# Fitting a minibinder to a phage P2 protein

A tryptophan on a loop is the most distinctive residue of this site, which mixes aromatic rings and leucines with charged side chains. The target is the uncharacterized 12.9 kDa protein in the GpA 3' region of Escherichia phage P2.

Target sequence: MMAKIHEVKLHAKYFDLVLEGKKRAEFRKKDRNYERGDTLILHEWVQGVFTGRKVEARITDVTDLSDWLEDYVLLHRILGEILPLTVKLAVSSTFFINLRRRTVAIYLL

The binder is a 75-residue minibinder with three helices.

Starting sequence: SDEKRKELASDFKVGLDDMRAVRANEEYFNSEEQKEEADEGLEEIAEAIEAFENGEGDPREVMDMIDDQKDEMEQ

A model of the two together, with the target as the first chain:
Amino acid sequence: MMAKIHEVKLHAKYFDLVLEGKKRAEFRKKDRNYERGDTLILHEWVQGVFTGRKVEARITDVTDLSDWLEDYVLLHRILGEILPLTVKLAVSSTFFINLRRRTVAIYLL
Amino acid sequence: SDEKRKELASDFKVGLDDMRAVRANEEYFNSEEQKEEADEGLEEIAEAIEAFENGEGDPREVMDMIDDQKDEMEQ
């Protein structure tokens, strides 16, 4: 079975939390079959518009909430490559350092 | 079960913590009134999560409160 790719929205106010590694889980509606090992592409979105920023993450756990909330899952994920082109600066620790100094990294690119 | 209930309560707290991190960014809010309303909403959610953890309330209502608060803070 091939791992799937899921493309979802994430509001701009929460997008930086994901890039900084502070937001590692989220509730999602069960509108698709999320499985451990699938790729999640988070597209930054605000007020009906995609900003153009996106980040790749790997689903590391899917908590089925059907005992309590039949239409939700809790997704845990870990960041993979940053899309777009800052991706080559992302090693685990270096990636978070780069994210925290985003304006500096932007100037250097 | 009590274990599953406590796990879900912990999961709700993840949502609350995310919203508190957003609230900490003062520039995301247009007025002191908006900040106060956000603070009140976050406290109500914290109380609802605690009540659920202690065996009270409907987890659907807690999730709805979280979703509604998130939507309000995204404006």
């Amino acid at each position: 079975m091939m791992a799937k790719i899921h493309e979802v929205k994430l509001h701009a106010k929460y997008f930086d939390l994901v890039l900084e590694g502070k937001k590692r889980a989220e509730f999602r509606k069960k509108d698709r079959n999320y499985e451990r090992g699938d790729t999640l592409i988070l597209h930054e979105w605000v007020q009906g518009v995609f900003t153009g920023r996106k980040v790749e993450a790997r689903i590391t756990d899917v908590t089925d909430l059907s005992d309590w909330l039949e239409d939700y899952v809790l997704l845990h994920r870990i960041l993979g490559e940053i899309l777009p082109l800052t991706v080559k600066l992302a090693v685990s620790s270096t990636f978070f350092i780069n994210l925290r100094r985003r304006t500096v990294a932007i100037y250097l690119l | 079960s009590d274990e599953k209930r406590k796990e879900l309560a912990s999961d709700f707290k993840v949502g609350l913590d995310d919203m508190r991190a957003v609230r900490a960014n003062e520039e995301y809010f247009n007025s002191e009134e908006q900040k106060e309303e956000a603070d009140e909403g976050l406290e109500e959610i914290a109380e609802a999560i605690e009540a659920f953890e202690n065996g009270e309330g409907d987890p659907r209502e807690v999730m709805d409160m979280i979703d509604d608060q998130k939507d309000e803070m995204e404006q």

The structures here are computed rather than measured, as is every verdict on whether a mutation strengthens binding, weakens it or leaves it alone.

## 1. What does D18N do in helix 1?

The predicted effect is negative. Binder D18 rests against target Y14 and forms a salt bridge with target K23, whereas the mutant cannot be placed reliably. Asparagine has a similar shape but no charge, so losing that attraction is a likely cause.

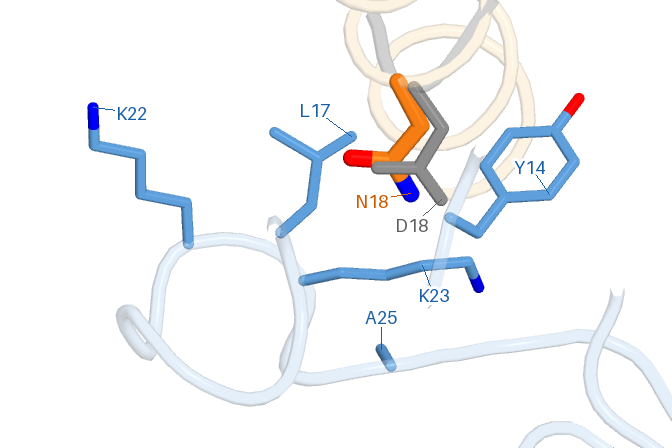
D18N, with the old side chain in gray, the new one in orange, and target Y14, L17, K22, K23 and A25 in blue. Each close-up shows one of several predicted models, with close polar atoms joined by dashes; the description keeps to bonds found in a majority of the models.

## 2. How does the same exchange fare as D11N?

The mutant is predicted to bind worse. Binder D11, in helix 1, lies against target L74, and with asparagine no dependable binding arrangement emerges. The aspartate has no salt bridge to lose, so its contacts do not explain the result.

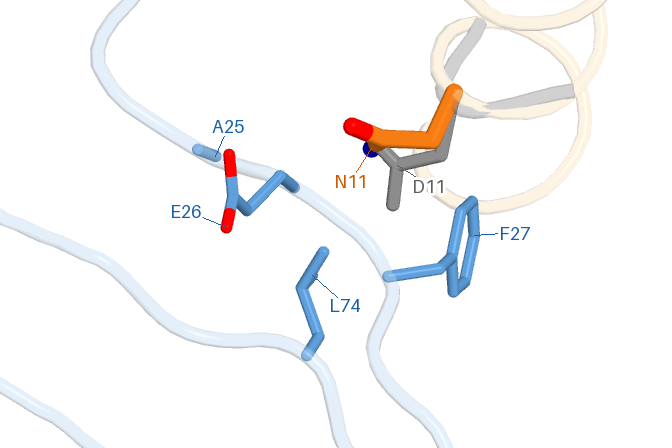
D11N near target A25, E26, F27 and L74, with the old binder laid onto the new pose.

## 3. What happens with M63L in helix 3?

The modelled interaction gets weaker. Binder M63 nestles among target F27, L69 and Y72, while the mutant's placement is uncertain. Leucine is also hydrophobic, but its branched side chain may fit this patch less easily than flexible methionine.

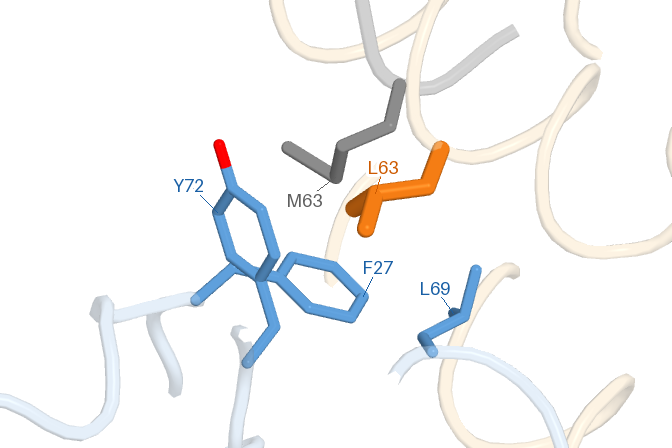
M63L beside target F27, L69 and Y72.

## 4. What comes of reversing a charge with R60E?

This design is predicted to bind worse. Binder R60, in helix 3, forms salt bridges with target E70 and D71. The mutant yields no trustworthy pose, but a glutamate facing these acids would plausibly turn attraction into repulsion.

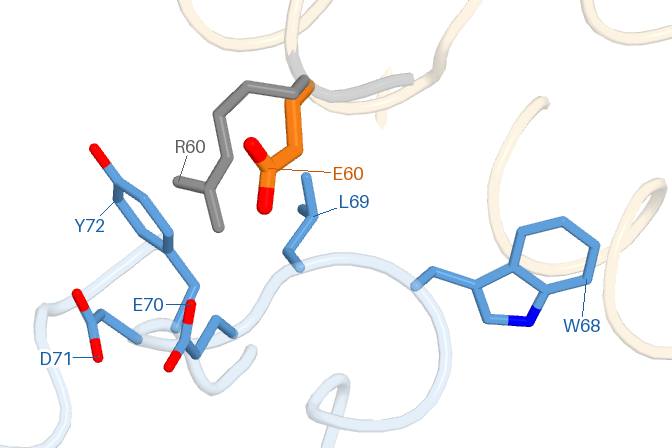
R60E alongside the target stretch from W68 to Y72.

## 5. How does E74S affect the end of helix 3?

The modelled interaction gets stronger. Binder E74 touches target H11 and Y14 and makes a backbone hydrogen bond to that histidine. Serine keeps both links to the histidine and gives up the tyrosine. A small, neutral side chain may be easier to accommodate here, though no new contact accounts for the gain. E74S is carried forward in the running best.

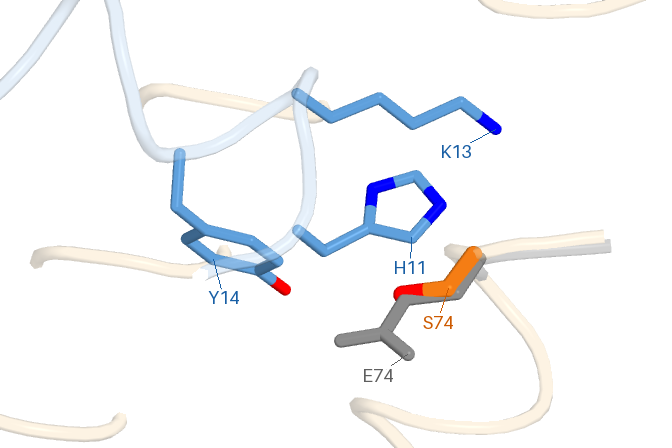
E74S with target H11, K13 and Y14.

## 6. What does L8M change in helix 1?

The predicted effect is strongly negative. In the running best, binder L8 leans on target W68, the loop tryptophan, and with methionine there is no convincing model of the complex. Compact leucine probably matches the ring better than a longer, more mobile chain does.

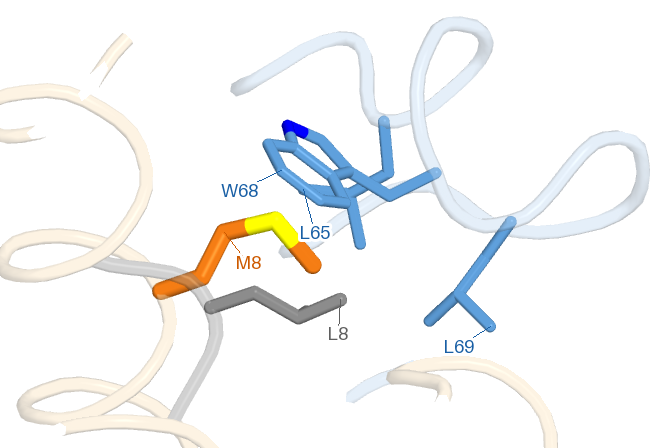
L8M near target L65, W68 and L69.

## 7. What if M63A shortens the methionine?

Predicted binding is about the same, and the running best keeps M63. Alanine still touches target F27, L69 and Y72. Elsewhere, binder L8 picks up target L65, and binder V14 reaches target A25 and L74. In exchange, binder D18 stops packing against target Y14 and K23, and binder D67 loses its hydrogen bond to target Y72.

These shifts may cancel out. Since alanine is tolerated, leucine's trouble in trial 3 seems to be one of shape.

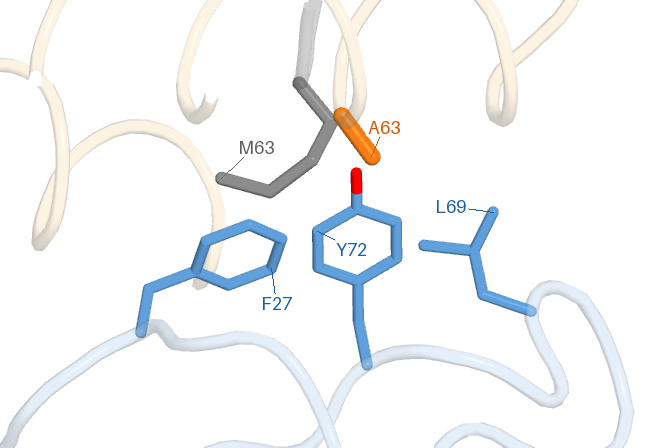
M63A among target F27, L69 and Y72.

## 8. How does an aromatic ring fare in R5F?

The mutant is predicted to bind worse. Arginine and phenylalanine both meet target W68 from this helix 1 position, and binder V14 gains a contact with target A25. The contacts leave the decline unexplained, though a positive charge may suit the target's acidic loop better than another ring.

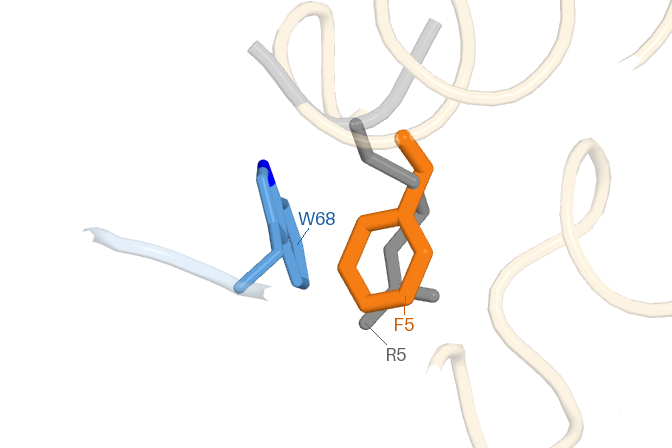
R5F next to target W68.

## 9. What does R60E do with E74S in place?

Again the predicted effect is negative. Binder position 60 still touches target L69, but the salt bridge to target D71 disappears and the glutamate sits near target E70, a like charge. Binder K4 also loses its salt bridge to target D67, and binder S74 its backbone hydrogen bond to target H11.

New backbone hydrogen bonds from binder E27, Y28 and F29 to target R102 apparently do not compensate. Repulsion by the acidic loop fits both trials of this mutation.

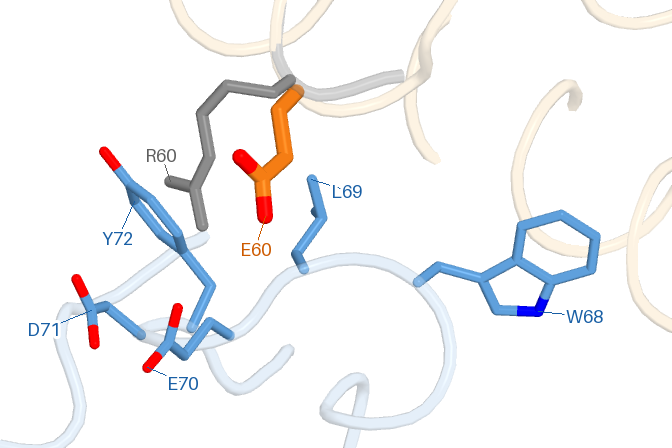
R60E with target W68, L69, E70, D71 and Y72.

## 10. And D11N with E74S in place?

The modelled interaction weakens once more. Binder D11 now lies against target F27 as well as L74, and the mutant again has no reliable placement. The repeat suggests a preference for aspartate over asparagine, although the contacts do not show why.

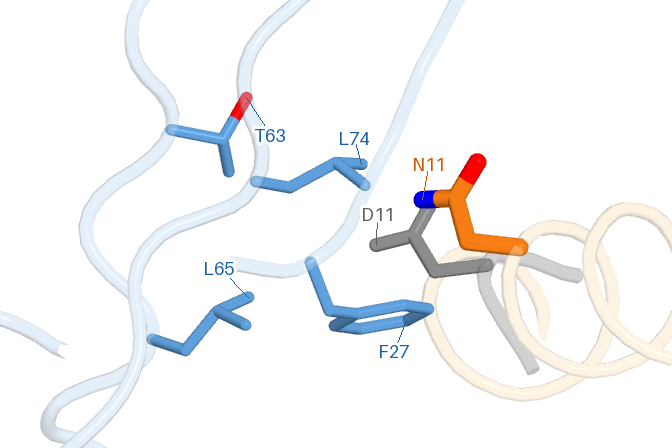
D11N with target F27, T63, L65 and L74.

## 11. What does Y28L do in the binder's loop?

The design is predicted to bind worse. Like tyrosine, leucine rests on target K13 and makes a backbone hydrogen bond to it. Binder S74, however, loses its backbone hydrogen bond to target H11, so the larger ring may help hold this end of the interface in position.

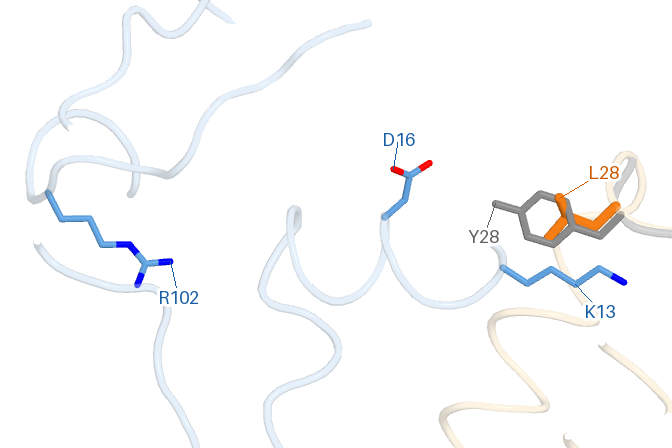
Y28L near target K13, D16 and R102.

## 12. How does K70V play out in helix 3?

The modelled interaction gets much weaker. Binder K70 lies along target Y14, and the mutant cannot be positioned with confidence. Lysine's long chain can cover an aromatic ring, while valine may fall short of it and is also less suited to a helix.

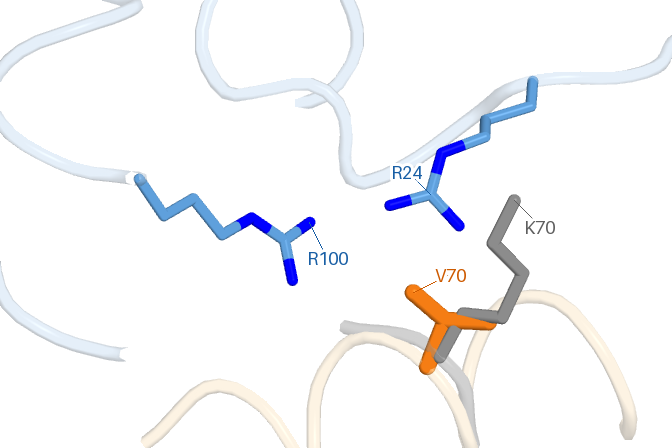
K70V with target R24 and R100, the old binder laid onto the new pose.

## 13. What if V22F enlarges a helix 1 side chain?

The mutant is predicted to bind far worse. Binder V22 tucks against target K13 and Y14, and no credible arrangement is found with phenylalanine. The likeliest reading is that the ring is too large for the space valine occupies.

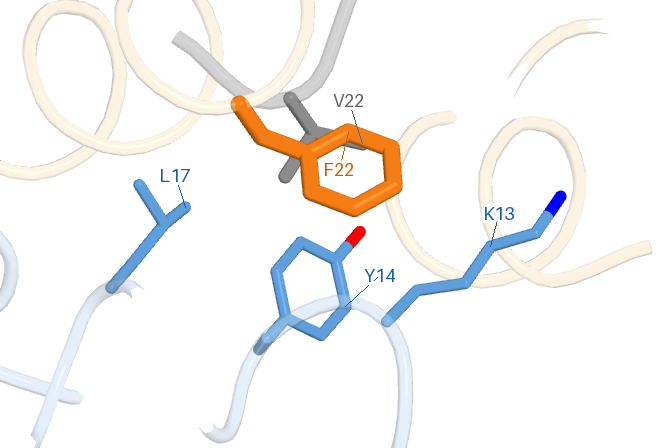
V22F beside target K13, Y14 and L17.

## 14. What if F52W enlarges a helix 2 side chain?

The predicted effect is positive. Both the old and the new ring press against target W68, and tryptophan's broader face may cover it better. The gain comes even though binder R5 loses touch with target W68, and binder F12 with target F27. The running best becomes E74S+F52W.

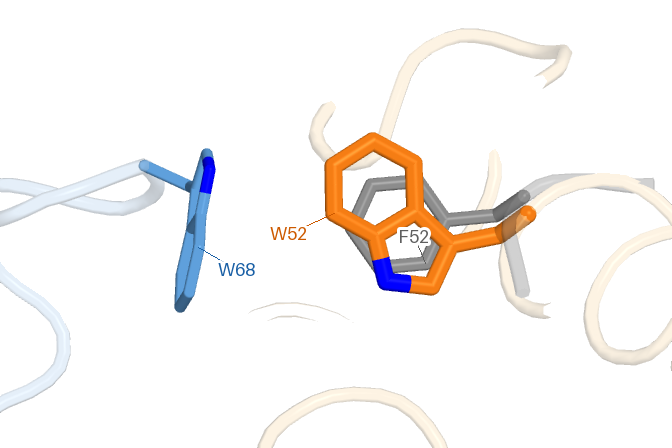
F52W against target W68.

## 15. What does G15T bring to helix 1?

This design is predicted to bind better. Threonine, like glycine, only grazes target F27. Around it, binder L8 gains contact with target F27 and L69, and binder D11 with target F27. Binder D18 parts from target Y14 and K23, losing its salt bridge to the lysine.

The benefit therefore looks indirect: replacing flexible glycine may steady or shift the helix over the hydrophobic patch. G15T joins the running best.

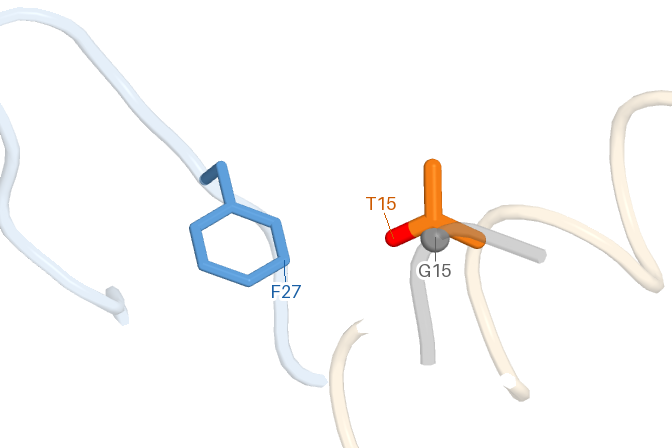
G15T near target F27.

## 16. How does A21V fare further along helix 1?

The predicted effect is neutral, so A21 stays. Either side chain touches target L17. With valine, binder K4 loses its salt bridge to target D67 and binder L8 leaves target L69, which may offset any benefit from the added bulk.

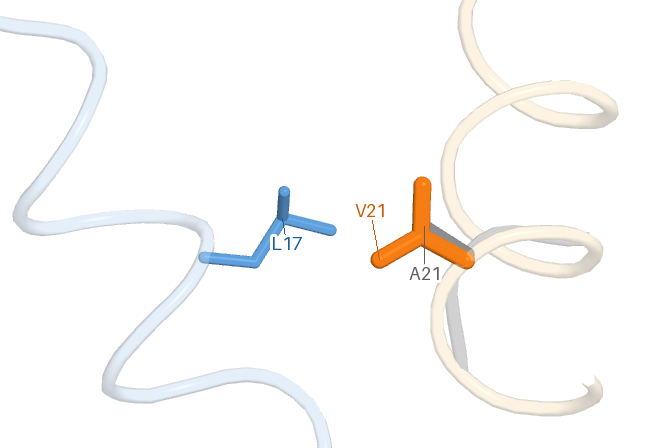
A21V beside target L17.

## Which design comes out ahead?

The overall best is G15T+F52W+E74S. It is predicted to bind far better than the starting design, with moderate confidence in the modelled interface.

Final sequence: SDEKRKELASDFKVTLDDMRAVRANEEYFNSEEQKEEADEGLEEIAEAIEAWENGEGDPREVMDMIDDQKDEMSQ

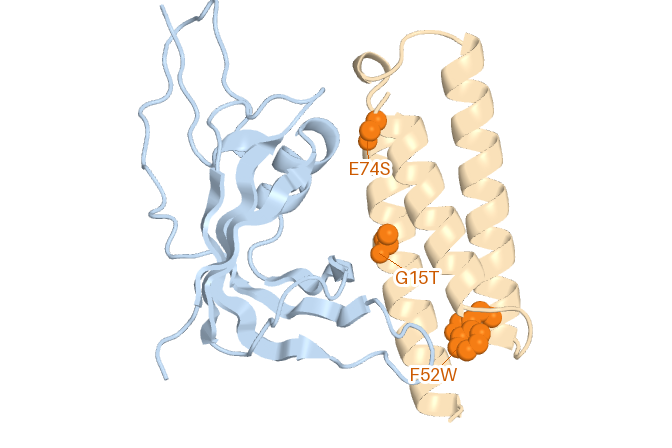
The final complex, with the target in pale blue, the binder in pale orange, and the side chains of G15T+F52W+E74S as orange spheres.

## What does this target want from a binder?

The predictions favor hydrophobic cover for target W68, F27 and L69, supplied by binder L8, F12, W52, P59 and M63. Shape matters within this group. Tryptophan is preferred to phenylalanine at binder position 52, and leucine is much preferred to methionine at 8. Position 63 accepts methionine or alanine, but fares worse with leucine. Nearby, threonine is favored over glycine at 15, and aspartate over asparagine at 11.

Along the target's acidic loop, the models favor positive side chains. In the final design, binder K4 pairs with target D67, and binder R60 hydrogen-bonds to the backbone of target W68. Glutamate at binder position 60 and phenylalanine at 5 are both disfavored.

Around target H11, K13 and Y14, the predictions favor a binder with compact valine at 22, tyrosine at 28, serine at 74 and aspartate at 18, which ends up paired with target R24. They also favor lysine over valine at binder position 70, although it is not among the final contacts. The mutations most worth avoiding are L8M, V22F and K70V, which cause the largest predicted losses.